Design review: an antibody Fv against the Bacillota ribonuclease P protein component

The target is the protein component of ribonuclease P from Bacillota, a partner of the RNA in the enzyme that trims precursor transfer RNAs. The sequence used here may be only one domain of it.

Target sequence: MKFTVTIKRNHEFQRLYHKGKSAVTPYLALYCRKNRRMENRLGLTVGKKVGGAVTRNRVRRRVREIYRLHEGELRPGYDIVVVARVKAAFATYRQLERSFLSLADKLGLKAREAGEP

The binder is an antibody Fv, made of a heavy and a light variable domain. Every structure and every outcome below was computed with a structure prediction model, and no binding was measured in an assay. Residues are numbered sequentially along each chain as shown.

Starting sequence, heavy then light: VH: EVQLQESGPSLVKPSQTLSLTCSVTGDVQSIYFLSWIRKFPGNKLEYMGYIDYDGDTNYHPSLKSRISITRDTSKNQYYLQLNSVTTEDTATYYCASLLLGVWGAGTTVTVSS VL: DIVLTQSPATLSVTPGDSVSLSCRASQSINNFLHWYQQKSHESPRLLIKYASTLESGIPSRFSGSGSGTDFTLSINSVETEDFGMYFCQQTGGVPPTFGGGTKLEIK

Structure prediction before any mutation:
Amino acid sequence: MKFTVTIKRNHEFQRLYHKGKSAVTPYLALYCRKNRRMENRLGLTVGKKVGGAVTRNRVRRRVREIYRLHEGELRPGYDIVVVARVKAAFATYRQLERSFLSLADKLGLKAREAGEP
Amino acid sequence: EVQLQESGPSLVKPSQTLSLTCSVTGDVQSIYFLSWIRKFPGNKLEYMGYIDYDGDTNYHPSLKSRISITRDTSKNQYYLQLNSVTTEDTATYYCASLLLGVWGAGTTVTVSS
Amino acid sequence: DIVLTQSPATLSVTPGDSVSLSCRASQSINNFLHWYQQKSHESPRLLIKYASTLESGIPSRFSGSGSGTDFTLSINSVETEDFGMYFCQQTGGVPPTFGGGTKLEIK
């Protein structure tokens, strides 16, 4: 990741859940909040209801890879938490990718394009 | 490509307000944070603060009582005001996008009676 | 604030020498350390971003290494246009901070 650090502490996740903006699809929930940094921070949550350890690790790996590939399309200066929902265990990579990108757009996380207001 | 250029007075009297302008040309939309940095005699650099593209500011705590960073998006200009200056505020002032690594050429301001 | 300590303060070399400049952070900043060159009367020029990524247009004789607290800028075979000030800058903590600089001068 170029300009993103991992969120590791529980209180940072809890702040986003309580004070952040959020949106959901059948596969993912996204929480975000402006930070005071010039860079992004990313947290991933894949709960036990998603499946066993192998399934949870696969979902986590896919969501992290989707973030890495699209990091350049995001605005800097946000804390972001992605929560995998139960249906994420049965999603294709493409379904997870479209889900993530639609949530990022809905929450205003997409980078501005040159020349657009 | 984005270009930054500082402008303003080169001499300011103690207790007055220092006012500087940063003009942006080129890919103006690529600037998410516009920062002000100053370089003292002796080459020490000090981060002063930023304004982001939503207009939210973040100031260094040591300057918070005296500093104001504003912008005019219609002119692609950013402004620094530093109140109640002393001779210790003598420095070269830069505007920069630290995320892009792009700086203006700097403008030297002397605070003197 | 995160303190960046650069050493040495001055480095006198002959063109063709290879050199290393040090930047040490007072706490971990992961790889969020950037290197700049500044010549007299010019704006700072970004050389290396995120500890080791060479900025577009910068000669390959420049390289960066390190993570956490210890960082190095290396110049392989110094050229005459390389003389000037070098400083590190971090974005791993708030606020961003700068090193005191290393002056690279001709012997």

The site on the target is strongly basic. It is built from the loop Lys2 to Val5, the stretch Lys34 to Glu39, the loop Arg75 to Gly77 with nearby Tyr78, and Ala111 and Arg112. Among the positive charges lie some greasy or flat surfaces, chiefly target Met38, Pro76, Phe3 and Val5, and one acid, target Glu39. The starting design met the charge with three heavy-chain acids in CDR-H2: Asp52, Asp54 and Asp56 all formed salt bridges with target Lys34, and Asp54 also reached target Arg75. Heavy Phe33, Tyr47, Tyr50 and Leu98 packed against target Met38, and heavy Tyr32 and Tyr53 covered the Pro76 and Arg112 side. The light chain sat over target Val5, Arg37 and Glu39. Each design below changed one residue of the current lead, which at first was this starting design.

The first design carried the light-chain mutation N30V, in CDR-L1. It was predicted to be tolerated, with no real change from the starting design, which remained the current lead. Light Asn30 had made only marginal contact with target Val5, and the new valine made no steady contact at all. Valine is greasy enough to suit target Val5, but that counts for little if the two do not meet. Elsewhere, heavy Tyr50 and Thr57 gained hydrogen bonds to target Arg36, without a visible benefit.

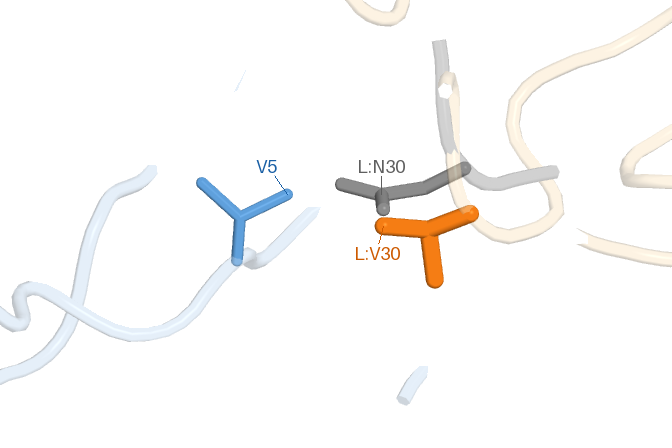
Close-up of light N30V near target Val5, with the old side chain in gray, the new one in orange and the target residue in blue. Only one of the repeated predictions is pictured each time, with dashes for its possible hydrogen bonds; the text counts only contacts that most of the models share.

The next design tested G92A in the light chain, in the middle of CDR-L3. Its predicted affinity was about level with that of the current lead, which was kept. Light Gly92 held target Arg37 through a hydrogen bond from its own backbone, and alanine kept that bond. The added methyl group made no recorded contact of its own, which probably explains the small effect.

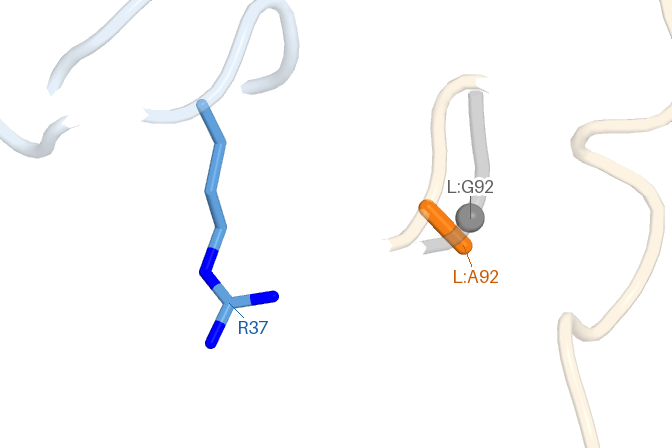
Close-up of light G92A and target Arg37.

Heavy Y50D followed, in CDR-H2. In silico it neither outperformed nor underperformed the current lead, which stayed in place. Heavy Tyr50 had packed on target Met38, whereas the aspartate only grazed it, and neighboring heavy Tyr47 lost its packing there too. An acid is at least compatible in charge with such a basic surface, which may have offset the lost packing, but no new salt bridge appeared to confirm it.

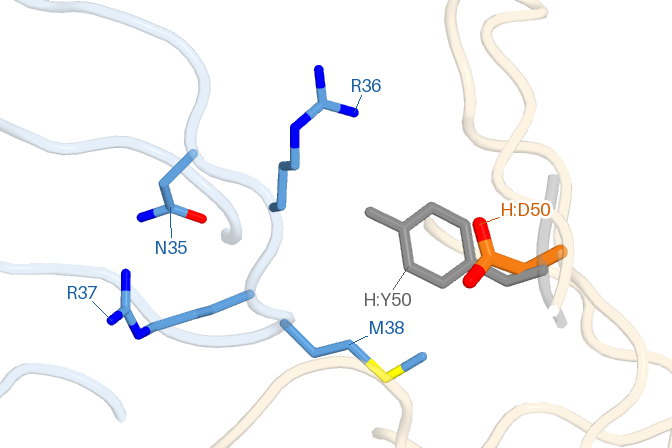
Close-up of heavy Y50D, with target Asn35, Arg36, Arg37 and Met38.

The heavy-chain mutation S35G, at the end of CDR-H1, came next. It was predicted to diminish binding, by a plain margin, and was not carried forward. Heavy Ser35 had made slight contact with target Met38, and glycine, with no side chain, made none. Heavy Tyr47 also lost its packing on target Met38, while light Thr91 gained some. The contact changes are too small to account for the result with confidence; the extra backbone freedom that glycine allows is one possible cause.

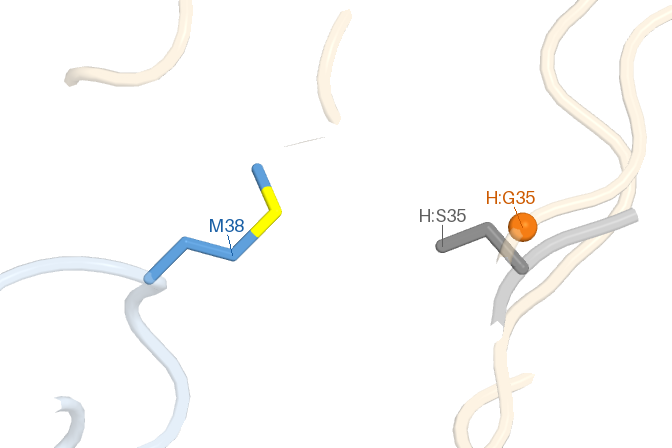
Close-up of heavy S35G and target Met38.

Light position 92 was then revisited with G92L. This mutation was predicted to be advantageous, and the design became the current lead. The backbone hydrogen bond to target Arg37 was kept, as it had been with alanine, but the leucine side chain also packed on target Val5. The likely gain is greasy contact between two nonpolar side chains, which the shorter alanine had not provided.

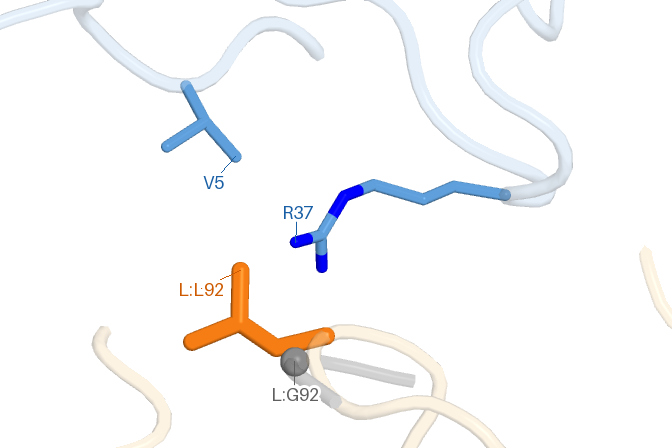
Close-up of light G92L, with target Val5 and Arg37.

With light Leu92 in place, the heavy-chain mutation D54W was tried in CDR-H2. It was predicted to be severely damaging, and the current lead was retained. Heavy Asp54 had formed salt bridges with target Lys34 and Arg75. With tryptophan, the model no longer settled on a reliable placement for the complex, so its contacts cannot be read. Tryptophan is both uncharged and much larger than aspartate, and this design alone could not show which difference mattered more.

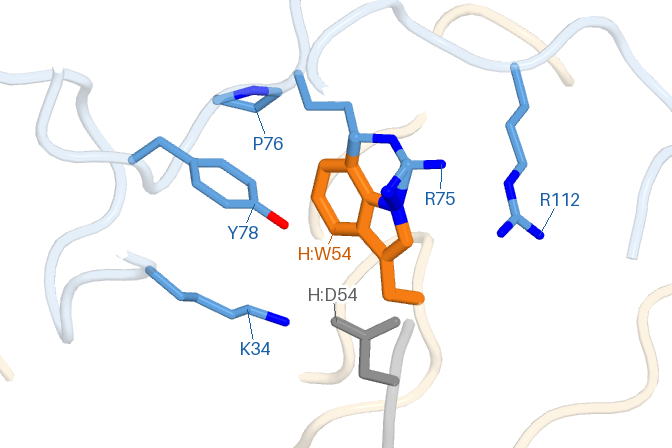
Close-up of heavy D54W, with target Lys34, Arg75, Pro76, Tyr78 and Arg112.

The next design placed L99K in CDR-H3 of the heavy chain. It outperformed the current lead in silico and replaced it. Heavy Leu99 had packed on target Met38 and Pro76. Lysine kept the contact with Pro76 and added a salt bridge to target Glu39, while light Tyr50 also came to pack on Glu39. In exchange, heavy Asp54 lost its salt bridge with target Arg75, though not the one with Lys34. Adding a positive charge against a basic target looks unwise in general, but here it probably worked because it met the one acid in the site.

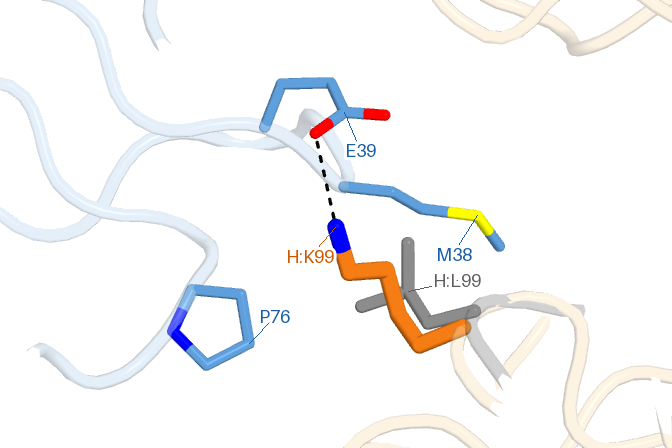
Close-up of heavy L99K, with target Met38, Glu39 and Pro76.

Heavy Q29E, in CDR-H1, was the next mutation. It was predicted to be neutral, so the current lead did not change. Heavy Gln29 had bonded to target Arg112 through its backbone, and with glutamate only a marginal contact was left. Opposite charges might have been expected to help beside an arginine, but no salt bridge formed, so the new charge apparently did no more than make up for the lost bond.

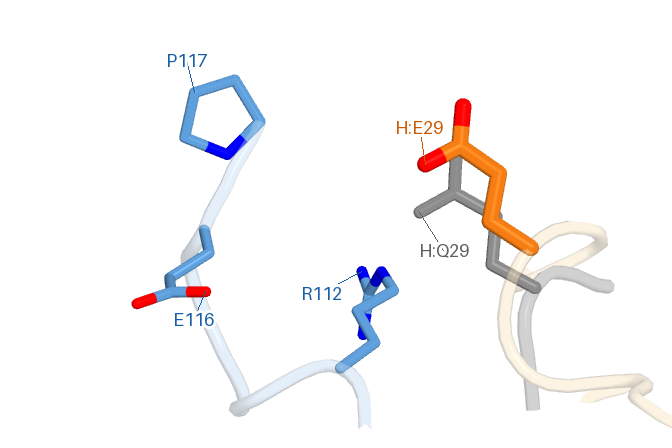
Close-up of heavy Q29E, with target Arg112, Glu116 and Pro117.

Heavy position 54 was tested again with D54T. This time the substitution was predicted to be tolerated, with affinity close to that of the current lead, which was kept. The salt bridge from heavy Asp54 to target Lys34 gave way to a hydrogen bond from threonine to the same lysine, and heavy Tyr53 gained a hydrogen bond to target Tyr78. Losing the charge at this position was therefore not enough to cause harm, which suggests that the bulk of tryptophan contributed to the earlier failure. The comparison is imperfect, because heavy Lys99 had been added in between.

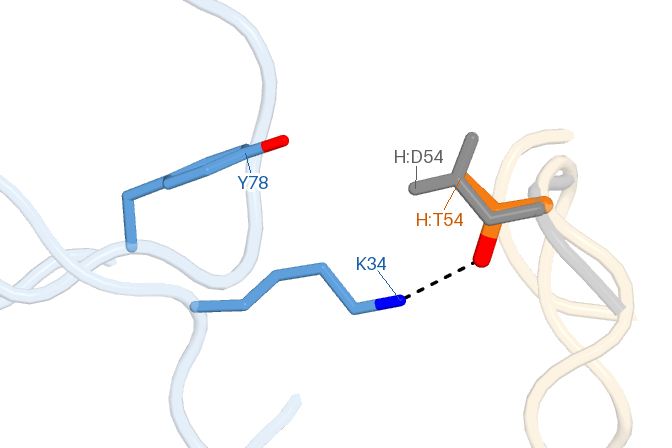
Close-up of heavy D54T, with target Lys34 and Tyr78.

In the light chain, T53V was then tried in CDR-L2. Predicted binding was essentially unchanged, and the current lead stood. Light Thr53 had only brushed target Lys2, and valine made no steady contact with it. A nonpolar side chain has little to offer a lysine, but there was also little contact to lose.

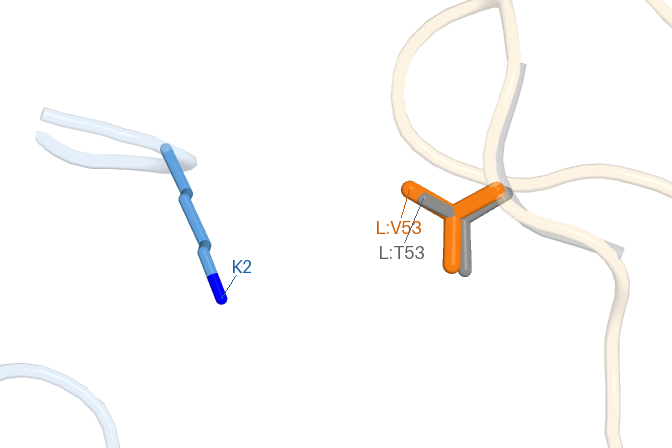
Close-up of light T53V and target Lys2.

The heavy-chain mutation D52L, in CDR-H2, followed. It was predicted to be severely damaging and was set aside. Heavy Asp52 had formed a salt bridge with target Lys34. Once it was leucine, the model could not place the binder with any confidence, and no contacts can be taken from that design. The probable reason is electrostatic: leucine can neither pair with the lysine's charge nor hydrogen bond to it.

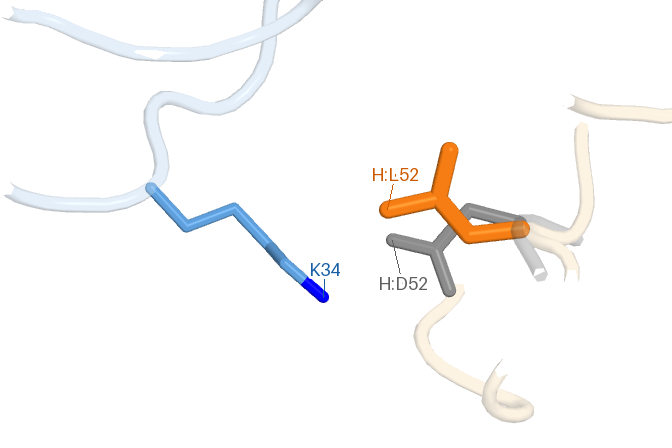
Close-up of heavy D52L and target Lys34, with the variant laid onto the earlier design's pose.

Next came V94M in the light chain, near the end of CDR-L3. Its predicted affinity was higher, and it became the current lead. Light Val94 had packed on target Arg37 alone, while methionine packed on both Arg37 and Met38. Heavy Asn58 also began to pack on target Arg36. The longer nonpolar side chain probably helped by covering more of the surface around target Met38.

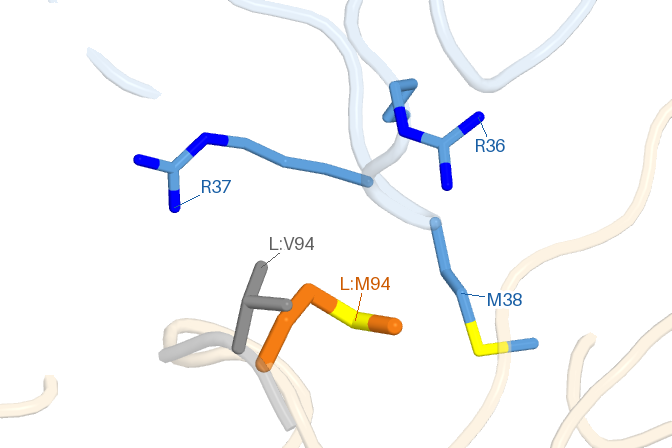
Close-up of light V94M, with target Arg36, Arg37 and Met38.

Light F32I, in CDR-L1, was tried on that lead. It was predicted to bind about as well, and the lead was left unchanged. Light Phe32 had packed on target Phe3, Thr4, Val5 and Glu39, but isoleucine kept only the contact with Glu39. Light Thr91 lost its packing on Glu39, and light Leu92 lost its backbone hydrogen bond to target Arg37. So many lost contacts would suggest a penalty, and the contacts do not explain why none was predicted.

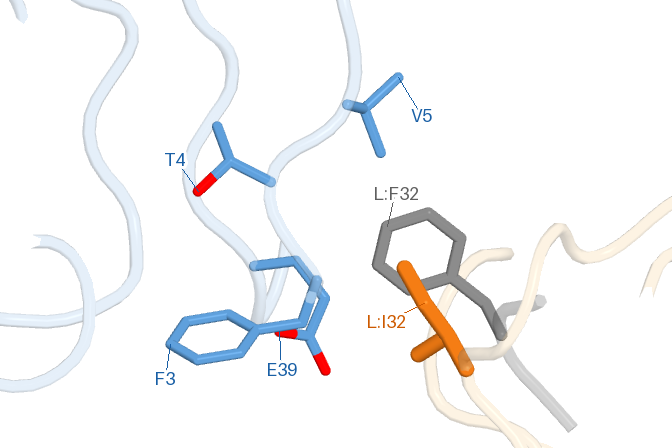
Close-up of light F32I, with target Phe3, Thr4, Val5 and Glu39.

Light position 30 was revisited with N30E. The mutation was predicted to make no meaningful difference, and the current lead was kept. Light Asn30 had no steady contact with the target, and glutamate reached only the edge of target Val5, a nonpolar residue that offers nothing to a negative charge. Heavy Tyr53 lost its packing on target Arg112. As with valine earlier, the position seemed too remote to matter much.

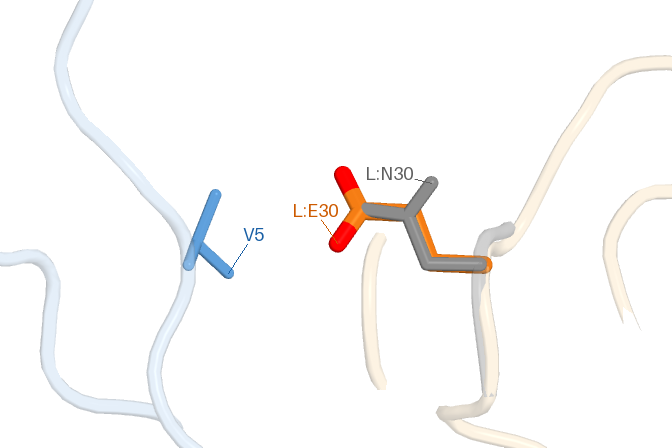
Close-up of light N30E and target Val5.

The heavy-chain mutation S35I returned to the end of CDR-H1. It was predicted to perform on a par with the current lead, which was not replaced. Isoleucine packed on target Met38, which heavy Ser35 had only grazed, and heavy Tyr50 gained a hydrogen bond to the backbone of target Arg37. Against this, heavy Asn58 lost its contacts with target Arg36, and light Leu92 lost its backbone bond to Arg37. The new nonpolar contact was probably offset by those losses.

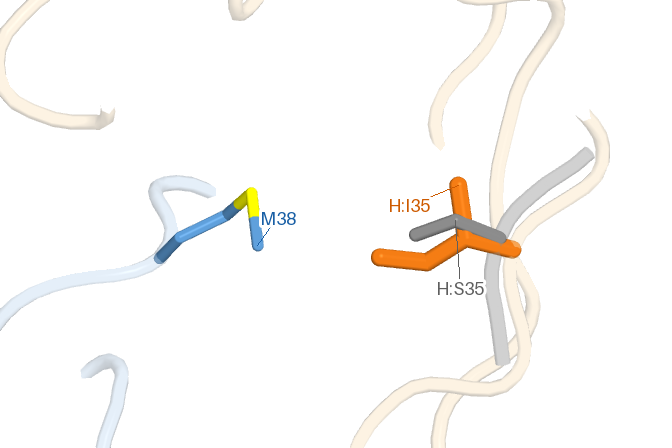
Close-up of heavy S35I and target Met38.

The best design overall was therefore the one with light G92L, heavy L99K and light V94M together. Its predicted binding was far better than that of the starting design, and its modelled interface was confident.

Best sequence, heavy then light: VH: EVQLQESGPSLVKPSQTLSLTCSVTGDVQSIYFLSWIRKFPGNKLEYMGYIDYDGDTNYHPSLKSRISITRDTSKNQYYLQLNSVTTEDTATYYCASLKLGVWGAGTTVTVSS VL: DIVLTQSPATLSVTPGDSVSLSCRASQSINNFLHWYQQKSHESPRLLIKYASTLESGIPSRFSGSGSGTDFTLSINSVETEDFGMYFCQQTLGMPPTFGGGTKLEIK

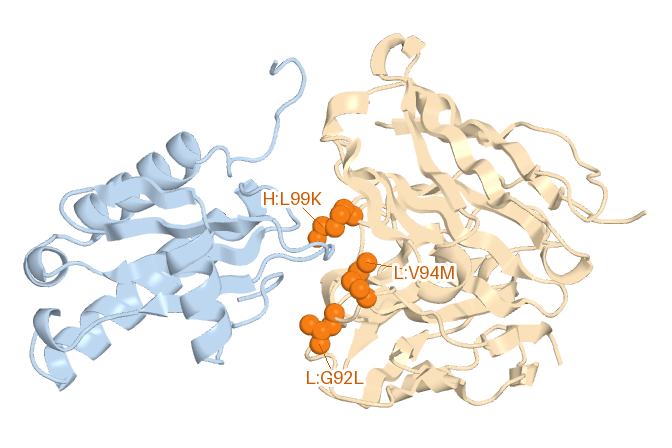
The whole final complex, with the target in pale blue, the binder in pale orange and the side chains that differ from the start as orange spheres.

The predictions favor a binder that answers this target's positive charge with acids and fills the nonpolar gaps between those charges. Heavy-chain CDR-H2 carries the charge pairing. Position 52 should stay aspartate, since leucine there was predicted to be ruinous. Position 54 can apparently be aspartate or a small polar residue such as threonine, provided it still engages target Lys34, but a bulky tryptophan should be avoided. Heavy Asp56 also pairs with Lys34, though it was never varied.

In the light chain, CDR-L3 favors longer nonpolar side chains: leucine at 92 to reach target Val5, where alanine fell short, and methionine at 94 to span target Arg37 and Met38. Heavy position 99 favors lysine, because it can pair with target Glu39 and still pack on Pro76. That is a local exception, and positive charge elsewhere on this basic surface would be expected to repel.

Other positions look more forgiving. Light 30 and 53 accepted what was tried with little predicted effect, as did heavy 29. Heavy 50 and light 32 also tolerated their single substitutions despite losing contacts, so packing seen in a model does not prove that a residue is essential. Heavy 35 accepted isoleucine but not glycine, so a side chain there seems worth keeping. The most useful habit for this site is to ask which target residue a new side chain will actually reach, and whether its charge, size and polarity suit that residue.